# Mutating a nanobody against a bacterial PIN domain-containing protein

The target is a bacterial PIN domain-containing protein: MKLPCQTVFVDTSFLVALLRRNDSDHAKALTLYQRVKAEKVRKMTSEYVLLELGNGLSRLGVRRLAVDFFNQIYQDNRFEIVPATTVLFTEALALFKARPDKEWGLVDCTSFIIMQKYKVDTALSADHHFRQAGFCTLLLED

The starting nanobody, numbered sequentially like the target, is: QVQLQESGGGLVQAGGSLRLSCAASGNTDGLGPLGWYRQAPGKEREFVAAISWRGKPNYADSVKGRFTISRDNAKNTVYLQMNSLKPEDTAVYYCASIVLGYWGQGTQVTVSS

Folding the sequences together gives this model.
Amino acid sequence: MKLPCQTVFVDTSFLVALLRRNDSDHAKALTLYQRVKAEKVRKMTSEYVLLELGNGLSRLGVRRLAVDFFNQIYQDNRFEIVPATTVLFTEALALFKARPDKEWGLVDCTSFIIMQKYKVDTALSADHHFRQAGFCTLLLED
Amino acid sequence: QVQLQESGGGLVQAGGSLRLSCAASGNTDGLGPLGWYRQAPGKEREFVAAISWRGKPNYADSVKGRFTISRDNAKNTVYLQMNSLKPEDTAVYYCASIVLGYWGQGTQVTVSS
């Protein structure tokens, strides 16, 4: 598979799949992540995603996975981390309120706002919500 | 504060073609993914096609190979080229700003057998 993009947004569900060896999507996530690195595709995520990841991996058995990953990405110049800001939170909350017809989480809403602002159209995500929002998703597609 | 206006609907014989247009106006900066949905009488609205800012398309299985979505960001317009039309394609077609949830008023497409 050839990646059709120069930047991908990295979602919490993909990171969980990547970091947890017993995740049903682990092998696919690992293969895809290696392709992203080999093709020198830039990675983007947000402090909202990292907060969600850290909270989800807080139990003693898996906490080290999150810590090691955080240490890794803050040293990776091809991995851009968008800061959490009051403006982004407010915009995401407005979107969350405006779409009572969707099951999009609040972190999803921050990700959609960021992707629109930075014109990133492709996500690494196992969550079908990104495709529902009209973005391309690599983990859900071959 | 985005307005979407569809055009190009009409009556066409089975096997024929139509091209729908959707012009966006108002505050169109950062619109993101745009798409087409349709609703036939007595049925729920269904997804037809979406296109990302960079022009990457996504289609419902029922229209793949027959419909082509495209966008012109300079004109803030999205198009749906519909070829090999079938009677089951008869519906009101709606343009949407998918993330933001803005909808056009719809344009009727009727395919006669």
């Amino acid at each position: 598979m050839k990646l059709p993009c120069q930047t991908v947004f990295v979602d919490t569900s993909f990171l969980v799949a990547l970091l947890r060896r017993n995740d049903s999507d682990h092998a696919k996530a690992l293969t895809l992540y290696q392709r992203v690195k080999a093709e020198k595709v830039r990675k983007m995520t947000s402090e909202y995603v990292l907060l969600e990841l850290g909270n989800g991996l807080s139990r003693l058995g898996v906490r080290r996975l999150a810590v090691d990953f955080f240490n890794q990405i803050y040293q990776d110049n091809r991995f851009e981390i968008v800061p959490a800001t009051t403006v982004l939170f407010t915009e995401a909350l407005a979107l969350f309120k405006a779409r009572p017809d969707k099951e999009w989480g609040l972190v999803d809403c921050t990700s959609f706002i960021i992707m629109q602002k930075y014109k990133v159209d492709t996500a690494l995500s196992a969550d079908h919500h990104f495709r529902q929002a009209g973005f391309c998703t690599l983990l859900l597609e071959d | 504060q985005v307005q979407l206006q569809e055009s190009g609907g009409g009556l066409v014989q089975a096997g024929g073609s139509l091209r729908l247009s959707c012009a966006a106006s108002g505050n169109t900066d950062g619109l993101g993914p745009l798409g087409w949905y349709r609703q036939a009488p007595g049925k729920e609205r269904e997804f037809v096609a979406a296109i990302s800012w960079r022009g990457k398309p996504n289609y419902a299985d029922s229209v793949k190979g027959r419909f082509t979505i495209s966008r012109d960001n300079a004109k803030n317009t999205v198009y749906l080229q519909m070829n090999s039309l079938k009677p089951e394609d008869t519906a009101v077609y709606y343009c949407a700003s998918i993330v933001l949830g803005y909808w056009g008023q719809g344009t009727q497409v009727t395919v006669s057998s």

All structures and binding effects here are computed, not measured, and may be mistaken.

## 1. Gly32 to Leu and Ile98 to Phe

Mutating the nanobody's Gly32 to Leu in CDR1 and Ile98 to Phe in CDR3 lowers predicted affinity. Neither sequence docks reliably, so contacts cannot explain the difference. The starting design remains the template, the best design so far.

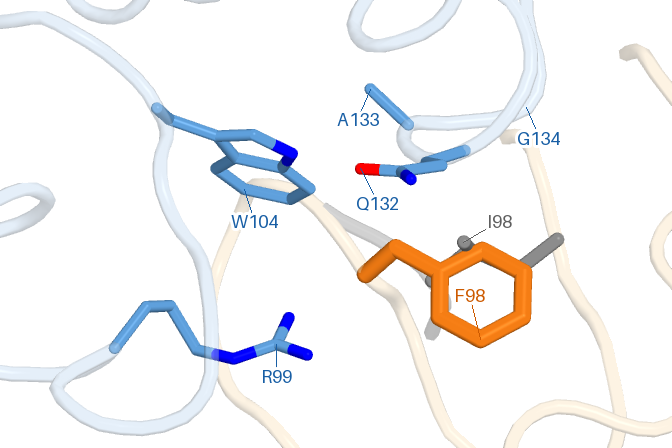
Ile98 to Phe near target Arg99, Trp104 and Ala133, with the old side chain gray, the new one orange and target residues blue. Here and below, any dashes link polar atoms that lie close in one sampled model; the description keeps to bonds found in a majority of the models.

## 2. Gly30 to Asn and Leu100 to Ser

With Gly30 to Asn in CDR1 and Leu100 to Ser in CDR3, predicted affinity increases greatly. A defined pose emerges: Asn30 grazes target Gln116, Lys117 and Lys119, while Ser100 hydrogen-bonds to Gln116. Small polar side chains plausibly suit this polar patch, though their contributions cannot be separated. This variant becomes the template.

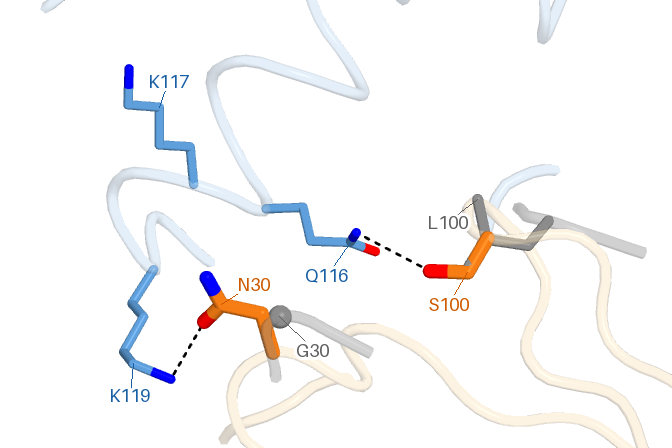
Gly30 to Asn and Leu100 to Ser, with target Gln116, Lys117 and Lys119.

## 3. Ile51 to Asn and Arg54 to Leu

Two CDR2 mutations, Ile51 to Asn and Arg54 to Leu, give a far poorer predicted binder. In the template, Ile51 brushes target Gly134, and Arg54 lies against Asp121, hydrogen-bonding to it through its own backbone. The variant has no reliable pose. Losing a positive charge beside that aspartate may hurt, as may making position 51 polar.

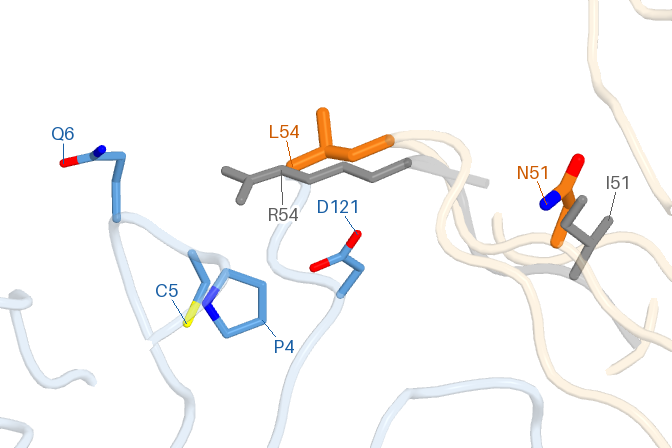
Ile51 to Asn and Arg54 to Leu, with target Pro4, Cys5, Gln6 and Asp121.

## 4. Asn30 to Gly and Val99 to Ser

Predicted affinity falls steeply with Asn30 to Gly and Val99 to Ser, and the placement becomes uncertain. The template's Val99 nestles against target Phe112, Ile113, Gln116 and Phe135, a mostly hydrophobic surface that a hydroxyl probably suits poorly. Removing Asn30's light contacts could also contribute.

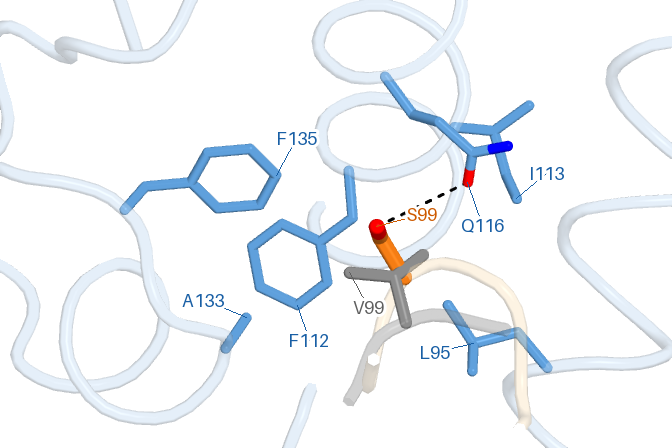
Val99 to Ser, with target Leu95, Phe112, Ile113 and Phe135.

## 5. Ser52 to Thr

Ser52 to Thr in CDR2 leaves predicted affinity about the same. Threonine preserves the hydrogen bond to target Asp121 and adds packing there. Nanobody Trp53 and Arg54 trade their backbone bonds to Asp121 for other contacts along target residues 119 to 121, while Asn58 leaves Arg131. Gains and losses seem to cancel, and the template stays.

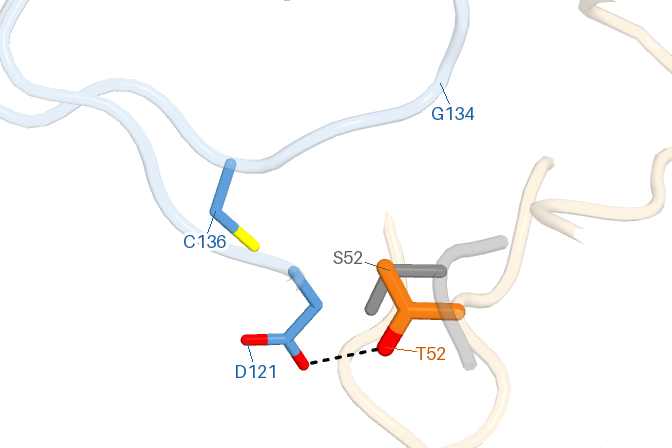
Ser52 to Thr, with target Asp121, Gly134 and Cys136.

## 6. Gly32 to Leu and Val99 to Ser

Combining Gly32 to Leu with Val99 to Ser puts the variant far behind in the prediction. Gly32 only skims target Gln116 in the template, and the variant no longer docks convincingly. Both Ser99 variants fare badly, suggesting a need for hydrophobic packing there, although leucine could also crowd CDR1.

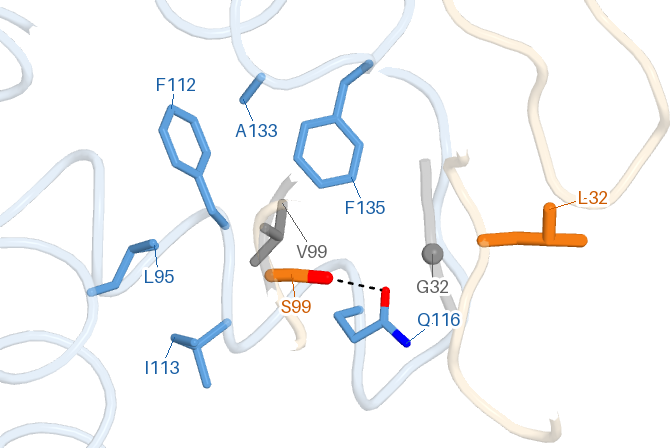
Gly32 to Leu and Val99 to Ser, with target Phe112, Gln116 and Phe135.

## 7. Pro33 to Ser and Ser100 to Tyr

Predicted affinity is much lower with Pro33 to Ser in CDR1 and Ser100 to Tyr. The template's proline rests on target Ala133, Gly134 and Phe135, and its Ser100 bonds to Gln116. No dependable pose remains, perhaps because serine lacks proline's rigid nonpolar ring or because tyrosine is too bulky.

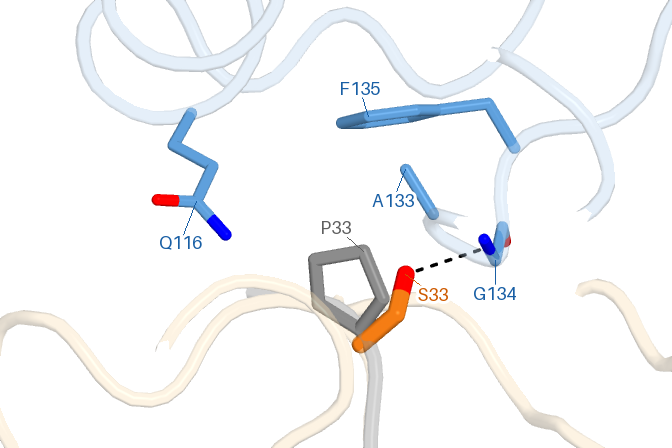
Pro33 to Ser, with target Gln116, Ala133, Gly134 and Phe135.

## 8. Leu31 to Ile and Val99 to Met

Leu31 to Ile in CDR1, together with Val99 to Met, decreases predicted affinity. Residue 31 still just reaches target Gln116. Methionine keeps Phe112 and Phe135, exchanges Ile113 and Gln116 for Leu95 and Ala133, and forms backbone bonds to target Arg99 and Ala133. However, nanobody Trp53 and Arg54 lose their backbone bonds to Asp121, and Ser100 its bond to Gln116. The longer side chain may shift the whole binder.

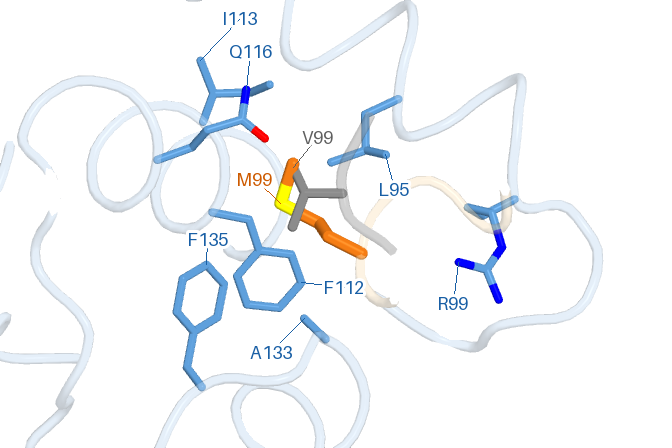
Val99 to Met, with target Leu95, Arg99, Phe112, Ala133 and Phe135.

## 9. Ile98 to Leu and Ser100 to Pro

The variant with Ile98 to Leu and Ser100 to Pro is a much poorer predicted binder. The template's Ile98 sits against target Ala133, whereas this variant has no trustworthy pose. Proline removes the hydroxyl that bonds to Gln116 and restricts the backbone, and leucine branches differently from isoleucine. Either could distort CDR3.

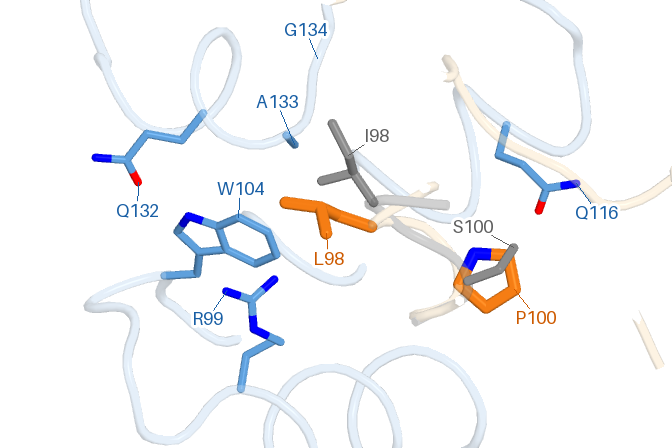
Ile98 to Leu and Ser100 to Pro, with target Arg99, Gln116 and Ala133.

## 10. Asp29 to Thr

Predicted affinity is essentially unchanged by Asp29 to Thr in CDR1. A faint contact with target Lys119 becomes a hydrogen bond from the nanobody backbone, while Asn58 loses its packing on Arg131. The negative charge appears dispensable, but the mutation is not kept.

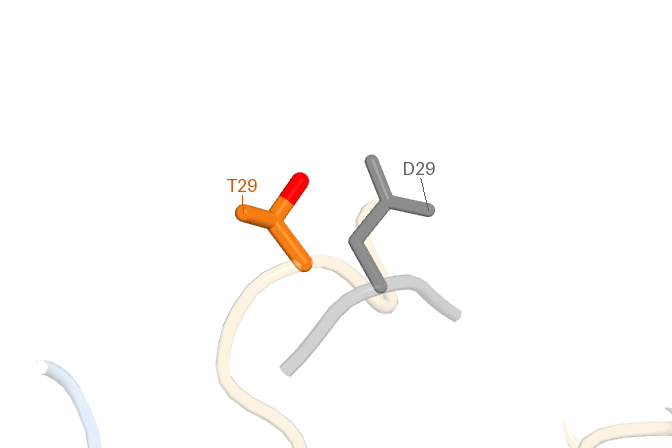
Asp29 to Thr, with no target residue near enough to be drawn.

## 11. Asn58 to Gln

Asn58 to Gln in CDR2 comes out ahead in the prediction. Glutamine retains the packing on target Arg131 and adds a hydrogen bond to its backbone, probably thanks to its extra reach. Elsewhere, nanobody Asn30 settles against Lys117, Val99 meets Leu95, and Ile98's backbone bonds to target Arg99. Ser100 loses its bond to Gln116, which therefore seems inessential. This variant is the new template.

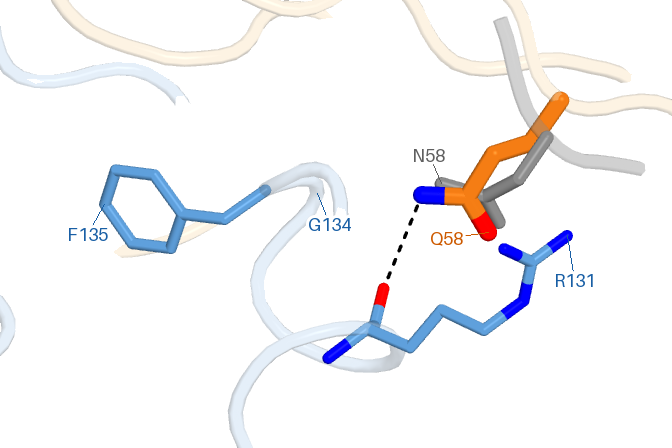
Asn58 to Gln, with target Arg131, Gly134 and Phe135.

## 12. Ile98 to Gly

Ile98 to Gly sharply decreases predicted affinity. The backbone bond to target Arg99 survives, but both residue 98 and nanobody Pro33 lose their packing on Ala133. Asn30's contact with Lys117 and Arg54's bond to Asp121 also disappear, despite new contacts from Lys56 and Gln58. Isoleucine probably both covers Ala133 and steadies the loop.

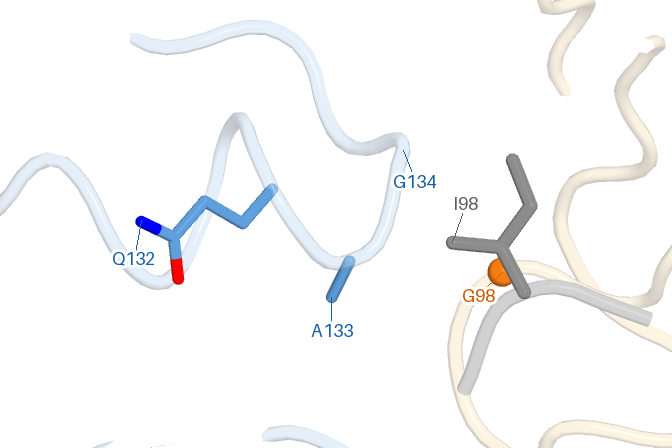
Ile98 to Gly, with target Gln132, Ala133 and Gly134.

## 13. Trp53 to Arg and Arg54 to Asn

With Trp53 to Arg and Arg54 to Asn in CDR2, predicted affinity is far lower. Arg53 packs on target Lys119 as tryptophan did, bonds to its backbone and forms a salt bridge with Asp121. Yet Asn54 lacks Arg54's bond to the Lys119 backbone, and residues 52, 53 and 54 lose their former hydrogen bonds to Asp121. The salt bridge apparently cannot replace this network.

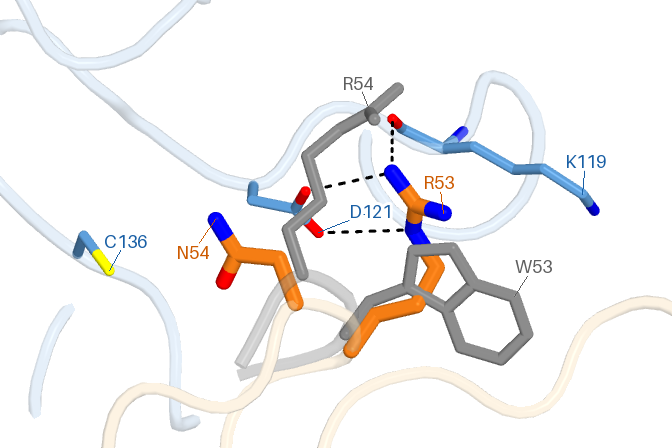
Trp53 to Arg and Arg54 to Asn, with target Lys119, Asp121 and Cys136.

## 14. Asn30 to Gly and Trp53 to Arg

Pairing Asn30 to Gly with Trp53 to Arg leaves the variant well behind in the prediction, by a large margin. The template's Asn30 leans on target Lys117 and its Trp53 on Lys119; without them, no clear pose forms. Arg53 still allowed a pose in variant 13, hinting that Asn30 helps seat the nanobody.

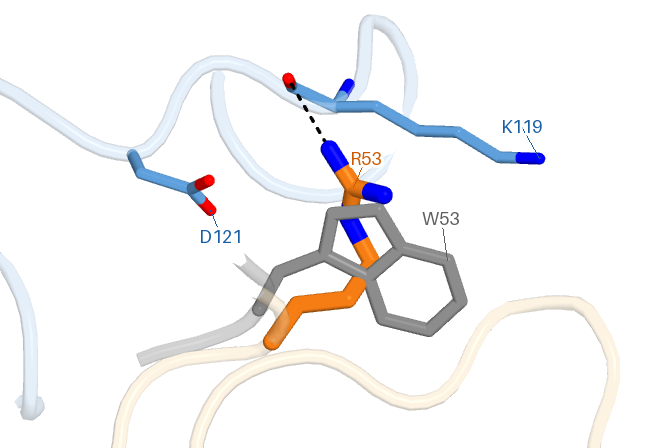
Trp53 to Arg, with target Lys119 and Asp121.

## 15. Leu34 to Met and Ser52 to Thr

Leu34 to Met in CDR1 and Ser52 to Thr together increase predicted affinity, and both are kept. Residue 34 makes no consistent target contact in either form. Thr52 retains the bond to target Asp121 and adds packing on Asp121 and Phe135, while Gln58 gains a bond to Arg131's side chain. Thr52 alone was neutral on an earlier template, so the gain may depend on Met34 or Gln58.

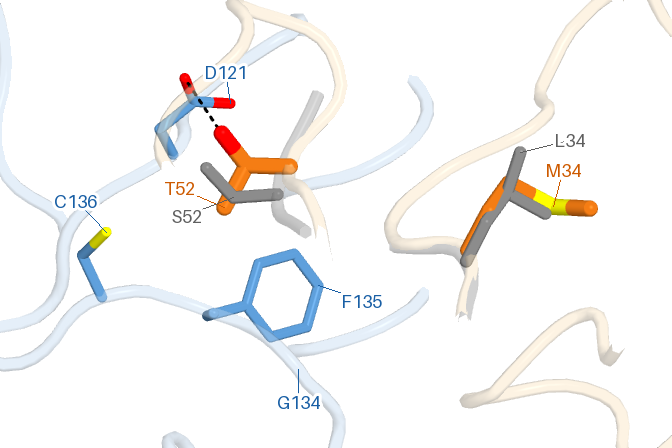
Leu34 to Met and Ser52 to Thr, with target Asp121, Gly134, Phe135 and Cys136.

## What this target wants from a binder

The best design, a far better predicted binder than the start, carries Asn30, Met34, Thr52, Gln58 and Ser100: QVQLQESGGGLVQAGGSLRLSCAASGNTDNLGPMGWYRQAPGKEREFVAAITWRGKPQYADSVKGRFTISRDNAKNTVYLQMNSLKPEDTAVYYCASIVSGYWGQGTQVTVSS

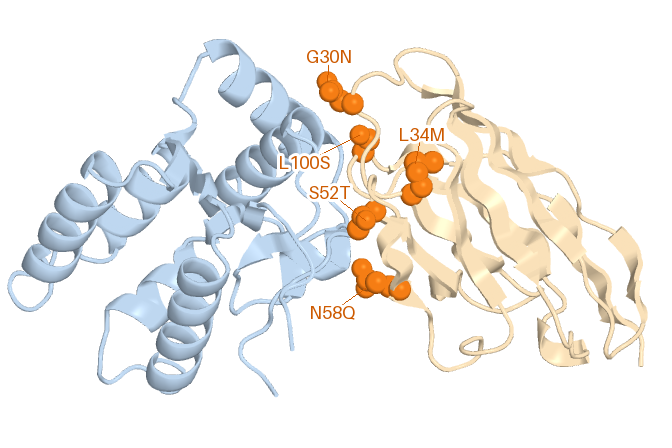
The final complex, with the target pale blue, the nanobody pale orange and side chains that differ from the start as orange spheres.

The predictions favor compact nonpolar side chains at the core: nanobody Val99 against target Leu95, Phe112 and Phe135, Ile98 over Ala133 and Gly134, and Pro33 on Gly134 and Phe135.

Around that core, they favor a hydroxyl at nanobody position 52 for target Asp121, with Trp53 and Arg54 along the loop bearing Lys119 and Asp121. Glutamine at 58 reaches target Arg131, and Asn30 rests on Lys117. Nanobody Lys56, never mutated, bonds to Thr122 and the Pro4 backbone.

The clearest change to avoid is stripping the side chain from position 98. Variants with Ser or Met at 99, Gly at 30, Tyr or Pro at 100, or replacements at 33, 53 or 54 also come out behind in the prediction, though always alongside another mutation.